# Designing a minibinder for Phage Tail Protein X

A lone tryptophan sits near the C-terminus of Phage Tail Protein X from Pasteurellales, offering a binder its broad aromatic ring. A short strand leads up to it, and the rest of the site mixes acidic and hydrophobic side chains on helices and loops.

Target: MRTVTANQNDTLDLVVYRYFGDQQGLVEQCLELNPKLANQILLQAGQKVILPTVKVKQPTKQTIQLWS

Starting minibinder, 87 residues: SRIVTFRSGNRITIRYDGGYLVFTRDGEERRVPVAPEDAEIVFDLVEELQRLEPLRLEREGVRVYLFTFYMVIILPSGTRIYVRAPN

Modelled complex:
Amino acid sequence: MRTVTANQNDTLDLVVYRYFGDQQGLVEQCLELNPKLANQILLQAGQKVILPTVKVKQPTKQTIQLWS
Amino acid sequence: SRIVTFRSGNRITIRYDGGYLVFTRDGEERRVPVAPEDAEIVFDLVEELQRLEPLRLEREGVRVYLFTFYMVIILPSGTRIYVRAPN
Repeated sequence: MRTVTANQNDTLDLVVYRYFGDQQGLVEQCLELNPKLANQILLQAGQKVILPTVKVKQPTKQTIQLWS
Repeated sequence: SRIVTFRSGNRITIRYDGGYLVFTRDGEERRVPVAPEDAEIVFDLVEELQRLEPLRLEREGVRVYLFTFYMVIILPSGTRIYVRAPN
């Protein structure tokens, strides 16, 4: 389990991007690991964020990408 | 037709037409087949996400995430629709 801290006014996307780059599917996985952040569009400095584990993505039945 | 504002402030529109959710971004359209009952829930959730400002909502097997750089719609079938925000 890897936990990091947010910078002032980070969004969850930005925290995930900072550590993983532009990888699809990680921000929503991260939110599900941090349910208390579901109502915080902007994070405060020092907010702890549990990062998802990068794993072999199980094929979903259908994933549709609109504008990559 | 509804306007969806990403947490970046960028916007797209969504409408329902003939069995499809139709997303418009910067004058380009993309279509995804969606049952009308699921599309109705998507519209309700998108409206609530923007009014109440949580990052995700779920109702009756439909889940919608609205982030800074993209949005995700998950349908009861398990289909995932990723929508990248405009630049």

The structures here are computed, and each outcome reflects a predicted interface rather than a measured affinity. Every candidate is built on and compared with the baseline, the best design so far. Residues belong to the binder unless marked as the target's.

## The tryptophan and the paired strands

What does R25E+T68F+T79S do? Prediction: it underperforms in silico. Phenylalanine keeps position 68's backbone hydrogen bond to target D13, but lacks the hydroxyl that bonds to target T11 and D13. S79 only grazes target Q62, while E25 stays against target W67. The lost bonds may matter, though no replacement is isolated.

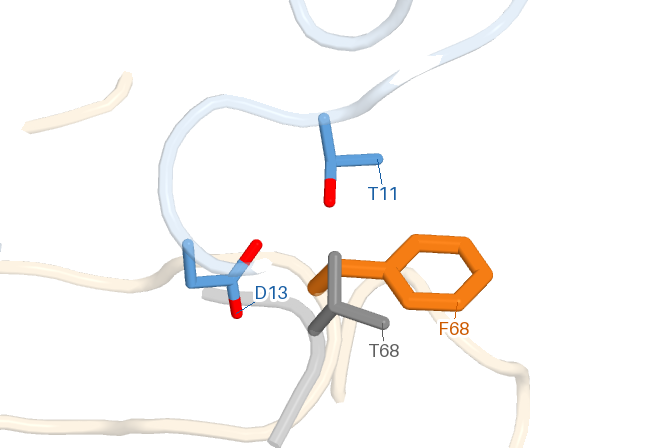
T68F beside target T11 and D13, with the old side chain gray, the new one orange and target residues blue. Each close-up shows one of several predicted models, with close polar atoms joined by dashes; the description keeps to bonds found in a majority of the models.

And R25E alone? Prediction: the effect is strongly negative. Both side chains touch target W67, but only arginine can offer the ring a cation–π attraction, a possible reason. The contacts don't explain why the previous candidate, which includes R25E, suffers less.

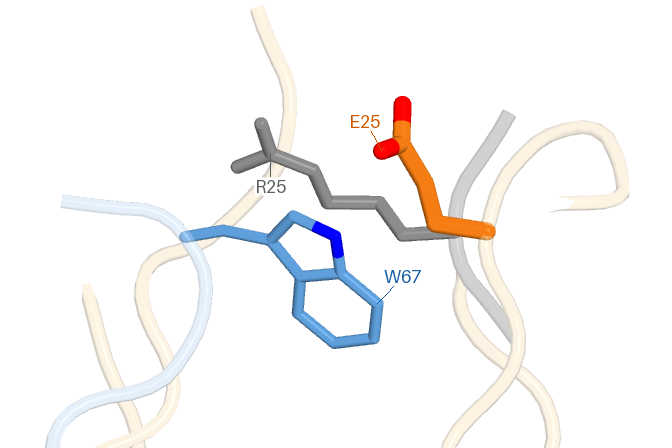
R25E next to target W67.

How does R80H+R84F fare? Prediction: a weaker binder is expected. The backbone bonds pairing these positions with the target's strand survive, but the salt bridges from R80 to target E28 and R84 to target D22 disappear. F84 lies against target Q65, W67 and S68.

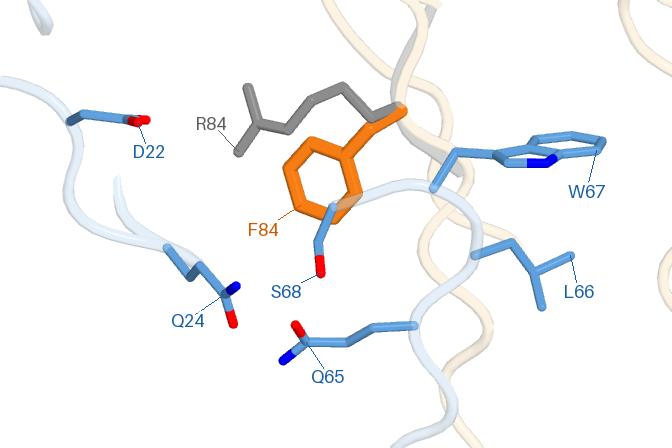
R84F with target D22, Q65, W67 and S68.

## The loop beside target A38

What comes of L55V+T79V+R84Y? Prediction: it underperforms badly in silico. V55 retains leucine's partners, target L31, A38 and I41, while position 79 shifts from target Q62 to I64. Y84 gives up the salt bridge to target D22 and the contact with target W67. Any of these replacements could contribute.

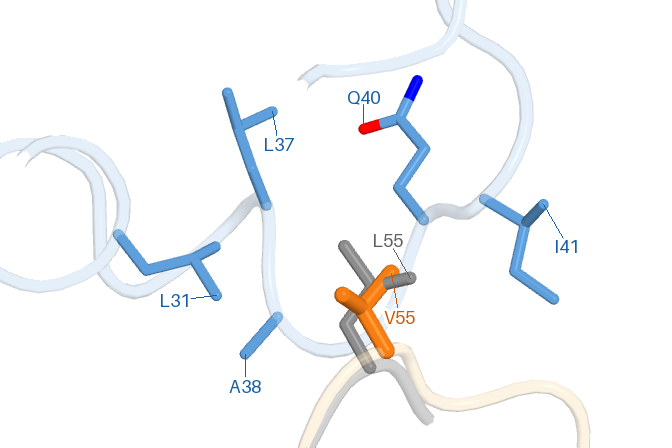
L55V among target L31, A38 and I41.

What about Y16F+A35S+P54M? Prediction: it outperforms in silico, and all three replacements enter the baseline. Positions 16 and 35 make no lasting target contact, and M54, like the proline, only brushes target A38 and N39. The contacts leave this gain unexplained.

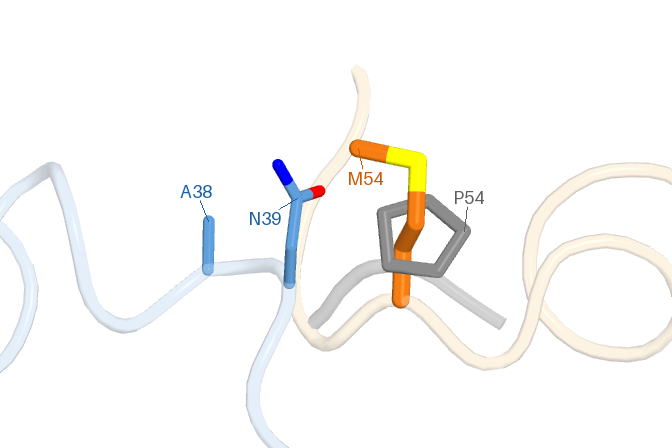
P54M near target A38 and N39.

## Around the acidic helix

Does E28V+R63K change anything? Prediction: the effect is negative. Valine cannot make the side-chain hydrogen bond that binder E28 forms with target W67. K63 preserves the salt bridge to target E32, so the missing bond is a plausible, unproven cause.

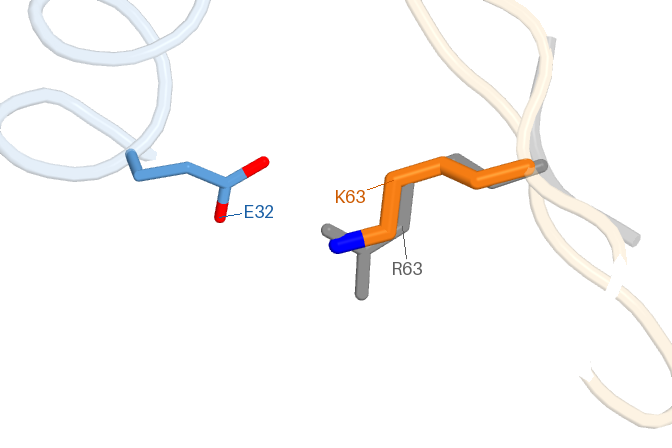
R63K beside target E32.

Where does E28S+R56V+Y82Q land? Prediction: about level with the baseline, which stays. S28 still hydrogen-bonds to target W67. V56 trades the salt bridge with target E32 for contact with target L31. Q82 keeps the strand pairing and bonds to target Q65 instead of target E28, though it touches less of the target than tyrosine does. Gains and losses may cancel.

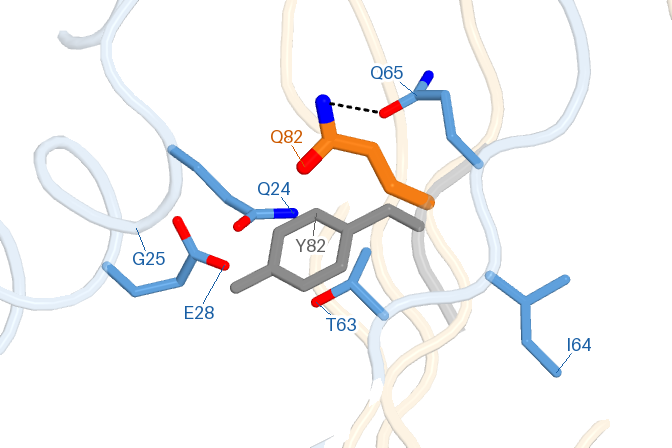
Y82Q with target Q24, E28 and Q65.

## Hydrophobic contacts and the loops around them

What happens with E53R? Prediction: a stronger binder is expected, and R53 joins the baseline. Either side chain rests against target I41, and no salt bridge appears. A positive charge may suit this acidic site, though the contacts themselves show no reason.

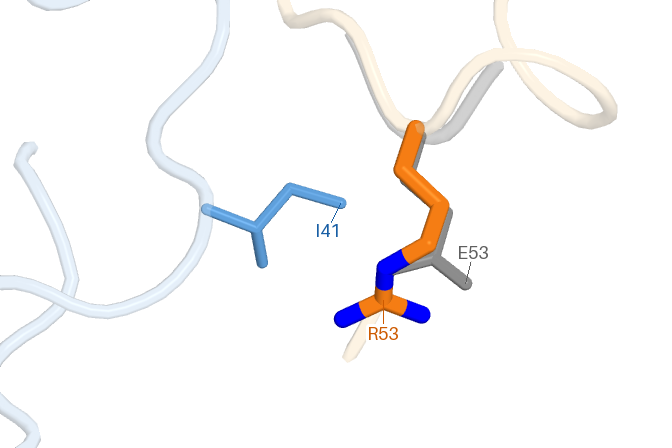
E53R next to target I41.

How does F23Y+L55V compare? Prediction: it falls far below the baseline in silico. Y23 retains target L66 and W67, whereas the shorter V55 no longer reaches target L31. Both candidates containing L55V do poorly, casting suspicion on valine, although the earlier one keeps that contact.

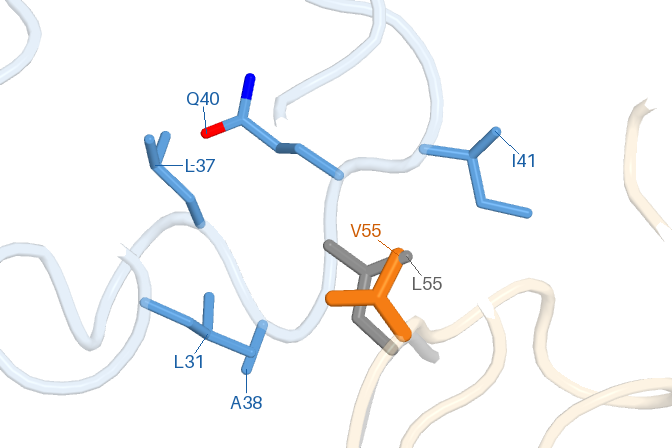
L55V with target L31, A38 and I41.

What does F69P bring? Prediction: a large negative effect. Proline has no backbone NH to donate, and position 69 loses its hydrogen bond to target D13 along with its contact with target L14. Neighboring T68 also loses its bond to target T11 and its backbone bond to target D13, suggesting that proline disturbs the loop's grip.

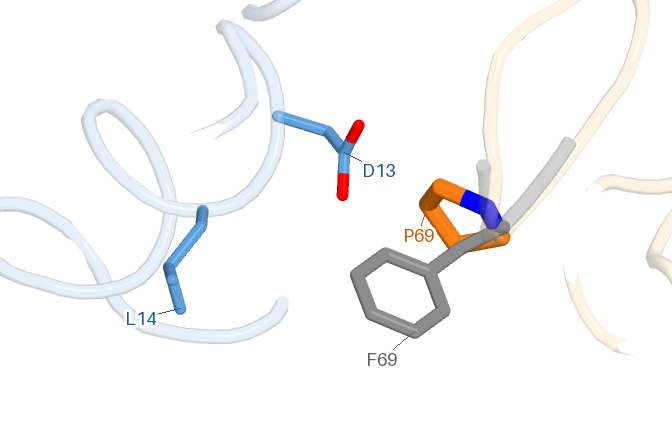
F69P beside target D13 and L14.

And F23V? Prediction: this is expected to be a weaker binder. Valine still meets target L66 and W67, but R84 loses its backbone bond to the former and its contact with the latter. The larger ring may help hold the target's tail in place.

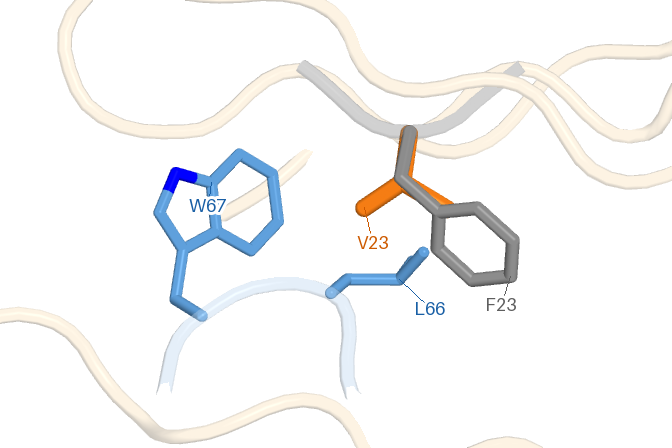
F23V with target L66 and W67.

What follows from R25K+R56L+F67V? Prediction: it underperforms by a wide margin in silico. F67 spans target D13, V27, E28 and L31, while valine reaches only target V27. L56 forfeits the salt bridge to target E32, and K25 remains against target W67. An earlier candidate loses that bridge and stays level, so the missing ring or the lysine seems a likelier cause.

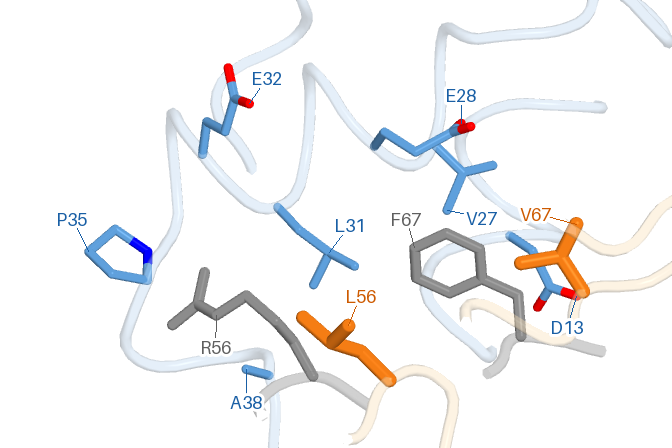
F67V and R56L with target D13, V27, E28, L31 and E32.

How does S35A+R53E+M54P turn out? Prediction: a much weaker binder is expected. With these starting residues restored, position 53 lets go of target I41 and position 54 loses its light touch on target A38 and N39. Position 35 still has no steady partner. Y16F, the only replacement left, appears insufficient to sustain the earlier gains.

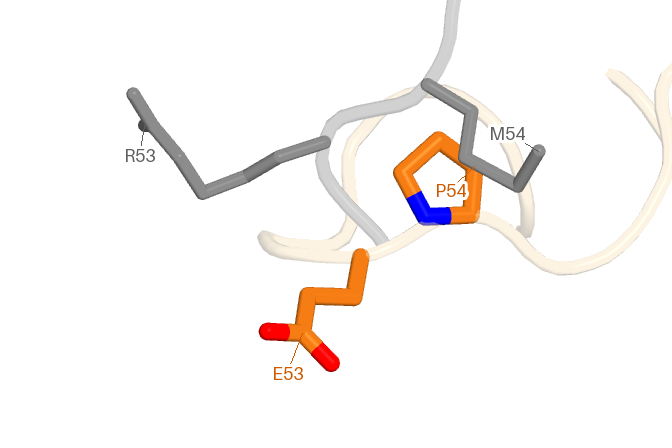
R53E and M54P, with the old binder overlaid on the new pose and no target residue near enough to draw.

What is the effect of R53K+L55F? Prediction: strongly negative. K53 keeps the charge but only skims target I41. F55 adds target L12 to leucine's partners, while the hydrogen bonds from T68 to target T11 and F69 to target D13 vanish. The bulkier ring may unsettle that loop, though lysine could share the blame.

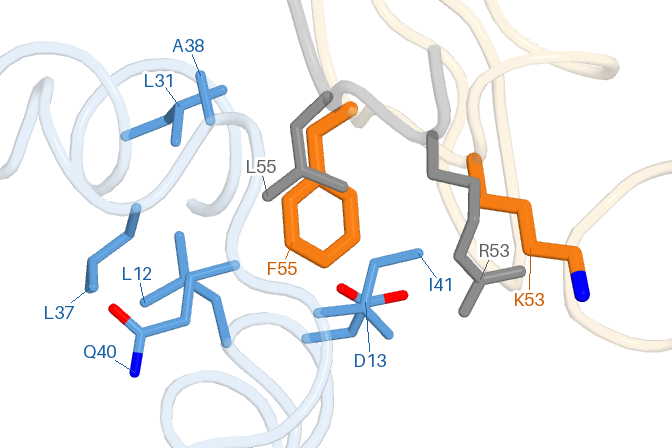
L55F and R53K with target L12, D13, L31, A38 and I41.

## The strand edge and the periphery

Where does T24V+R80N+R84N stand? Prediction: essentially unchanged, so the baseline is kept. The salt bridges to target E28 and D22 go, but the strand pairing holds and position 24 still just brushes target W67. New hydrogen bonds, from N84 to target W67's backbone and T79 to target Q62, may compensate.

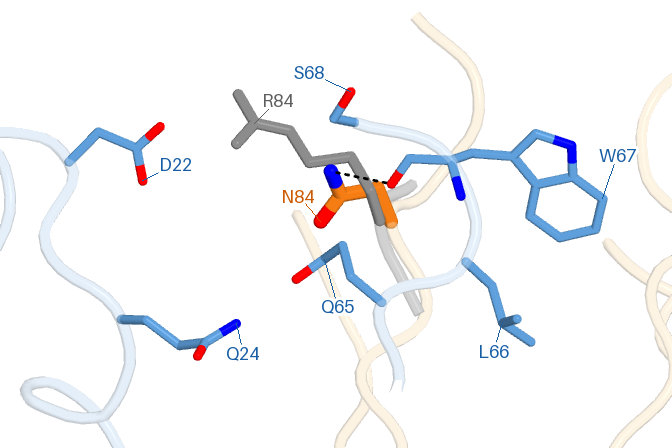
R84N with target D22, L66 and W67.

What about G9R+P36R? Prediction: it outperforms in silico and becomes the baseline. Neither position has a steady target partner before or after, and a few contacts elsewhere lapse, including R7's with target I41. Long-range attraction to the acidic site is conceivable, but direct contacts don't account for the gain.

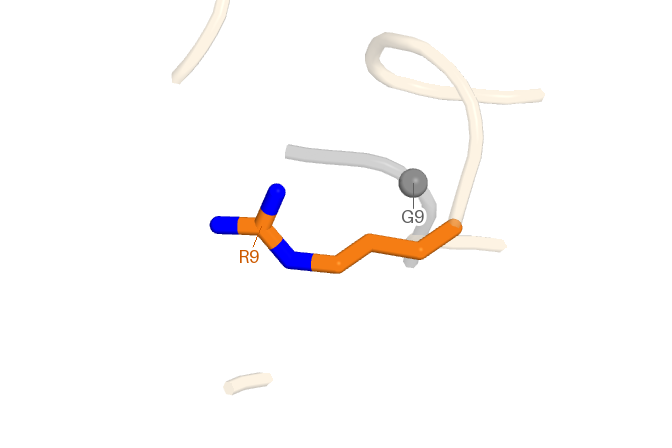
G9R, with no target residue close enough to show.

## The surface around target L31

How does R25K+Y65H perform? Prediction: it is expected to bind much more weakly. Y65 lies across target E28, L31 and E32 and hydrogen-bonds to the last, whereas the smaller histidine retains only target E28. K25 still touches target W67. Lost coverage is a reasonable explanation, but both candidates containing R25K do badly, so lysine remains suspect.

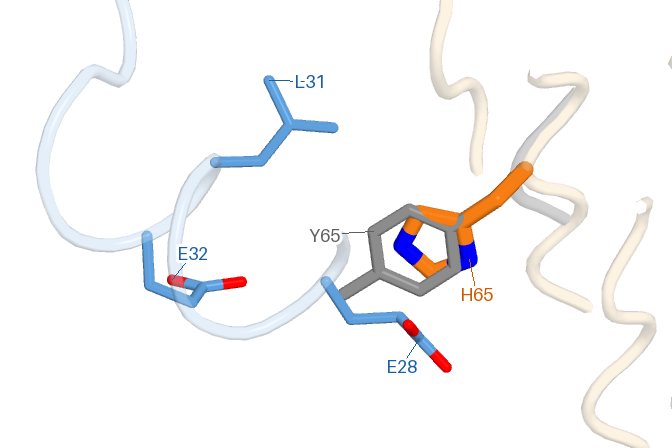
Y65H beside target E28, L31 and E32.

What does L55I do? Prediction: it underperforms sharply in silico. Isoleucine keeps target L31, A38 and I41 as partners, along with the backbone bond to target A38, so lost contacts are not the explanation. Like valine, it branches next to the backbone, a shape that may fit this loop poorly.

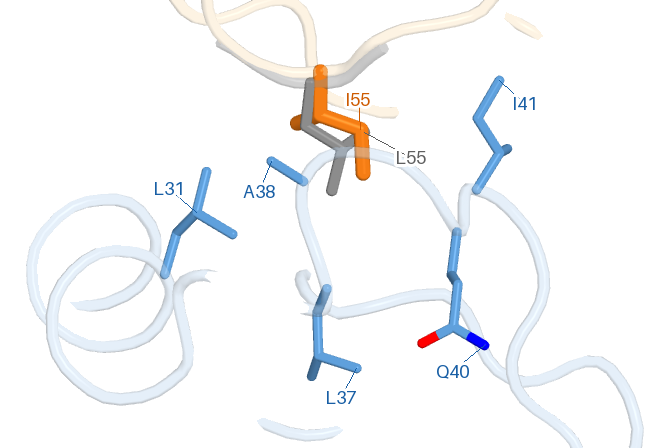
L55I among target L31, A38 and I41.

## The whole interface

The best design overall carries G9R+Y16F+A35S+P36R+E53R+P54M. It far outperforms the start in silico, with a confidently predicted interface. Among its new side chains, only R53 makes steady target contact.

Final sequence: SRIVTFRSRNRITIRFDGGYLVFTRDGEERRVPVSREDAEIVFDLVEELQRLRMLRLEREGVRVYLFTFYMVIILPSGTRIYVRAPN

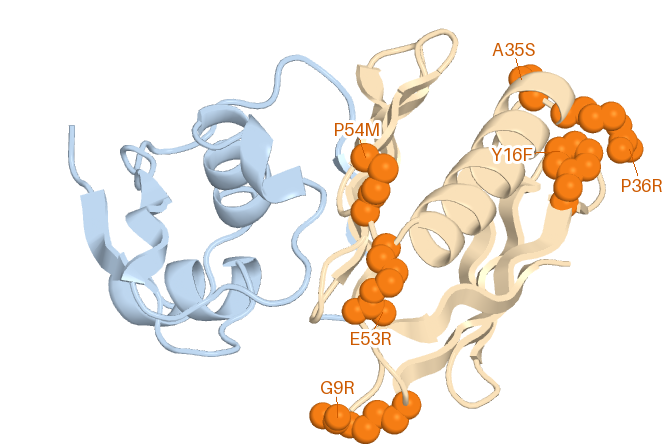
The final complex, with the target pale blue, the binder pale orange and side chains that differ from the start as orange spheres.

Along the target's tail, the predictions favor backbone pairing through binder positions 80, 82 and 84, where side chains have some freedom: candidates with asparagine or glutamine there hold level. Around target W67, they favor phenylalanine at 23, arginine at 25 and possibly a hydrogen-bonding side chain at 28.

Across the target's helices and loops, they favor leucine at binder position 55, arginine at 53 and a backbone NH at 69 for target D13. Combined replacements point less firmly to large aromatics at 65 and 67, a hydroxyl at 68 and peripheral arginines at 9 and 36. The clearest things to avoid in these models are glutamate at 25, valine at 23, proline at 69 and even a close substitute for leucine at 55.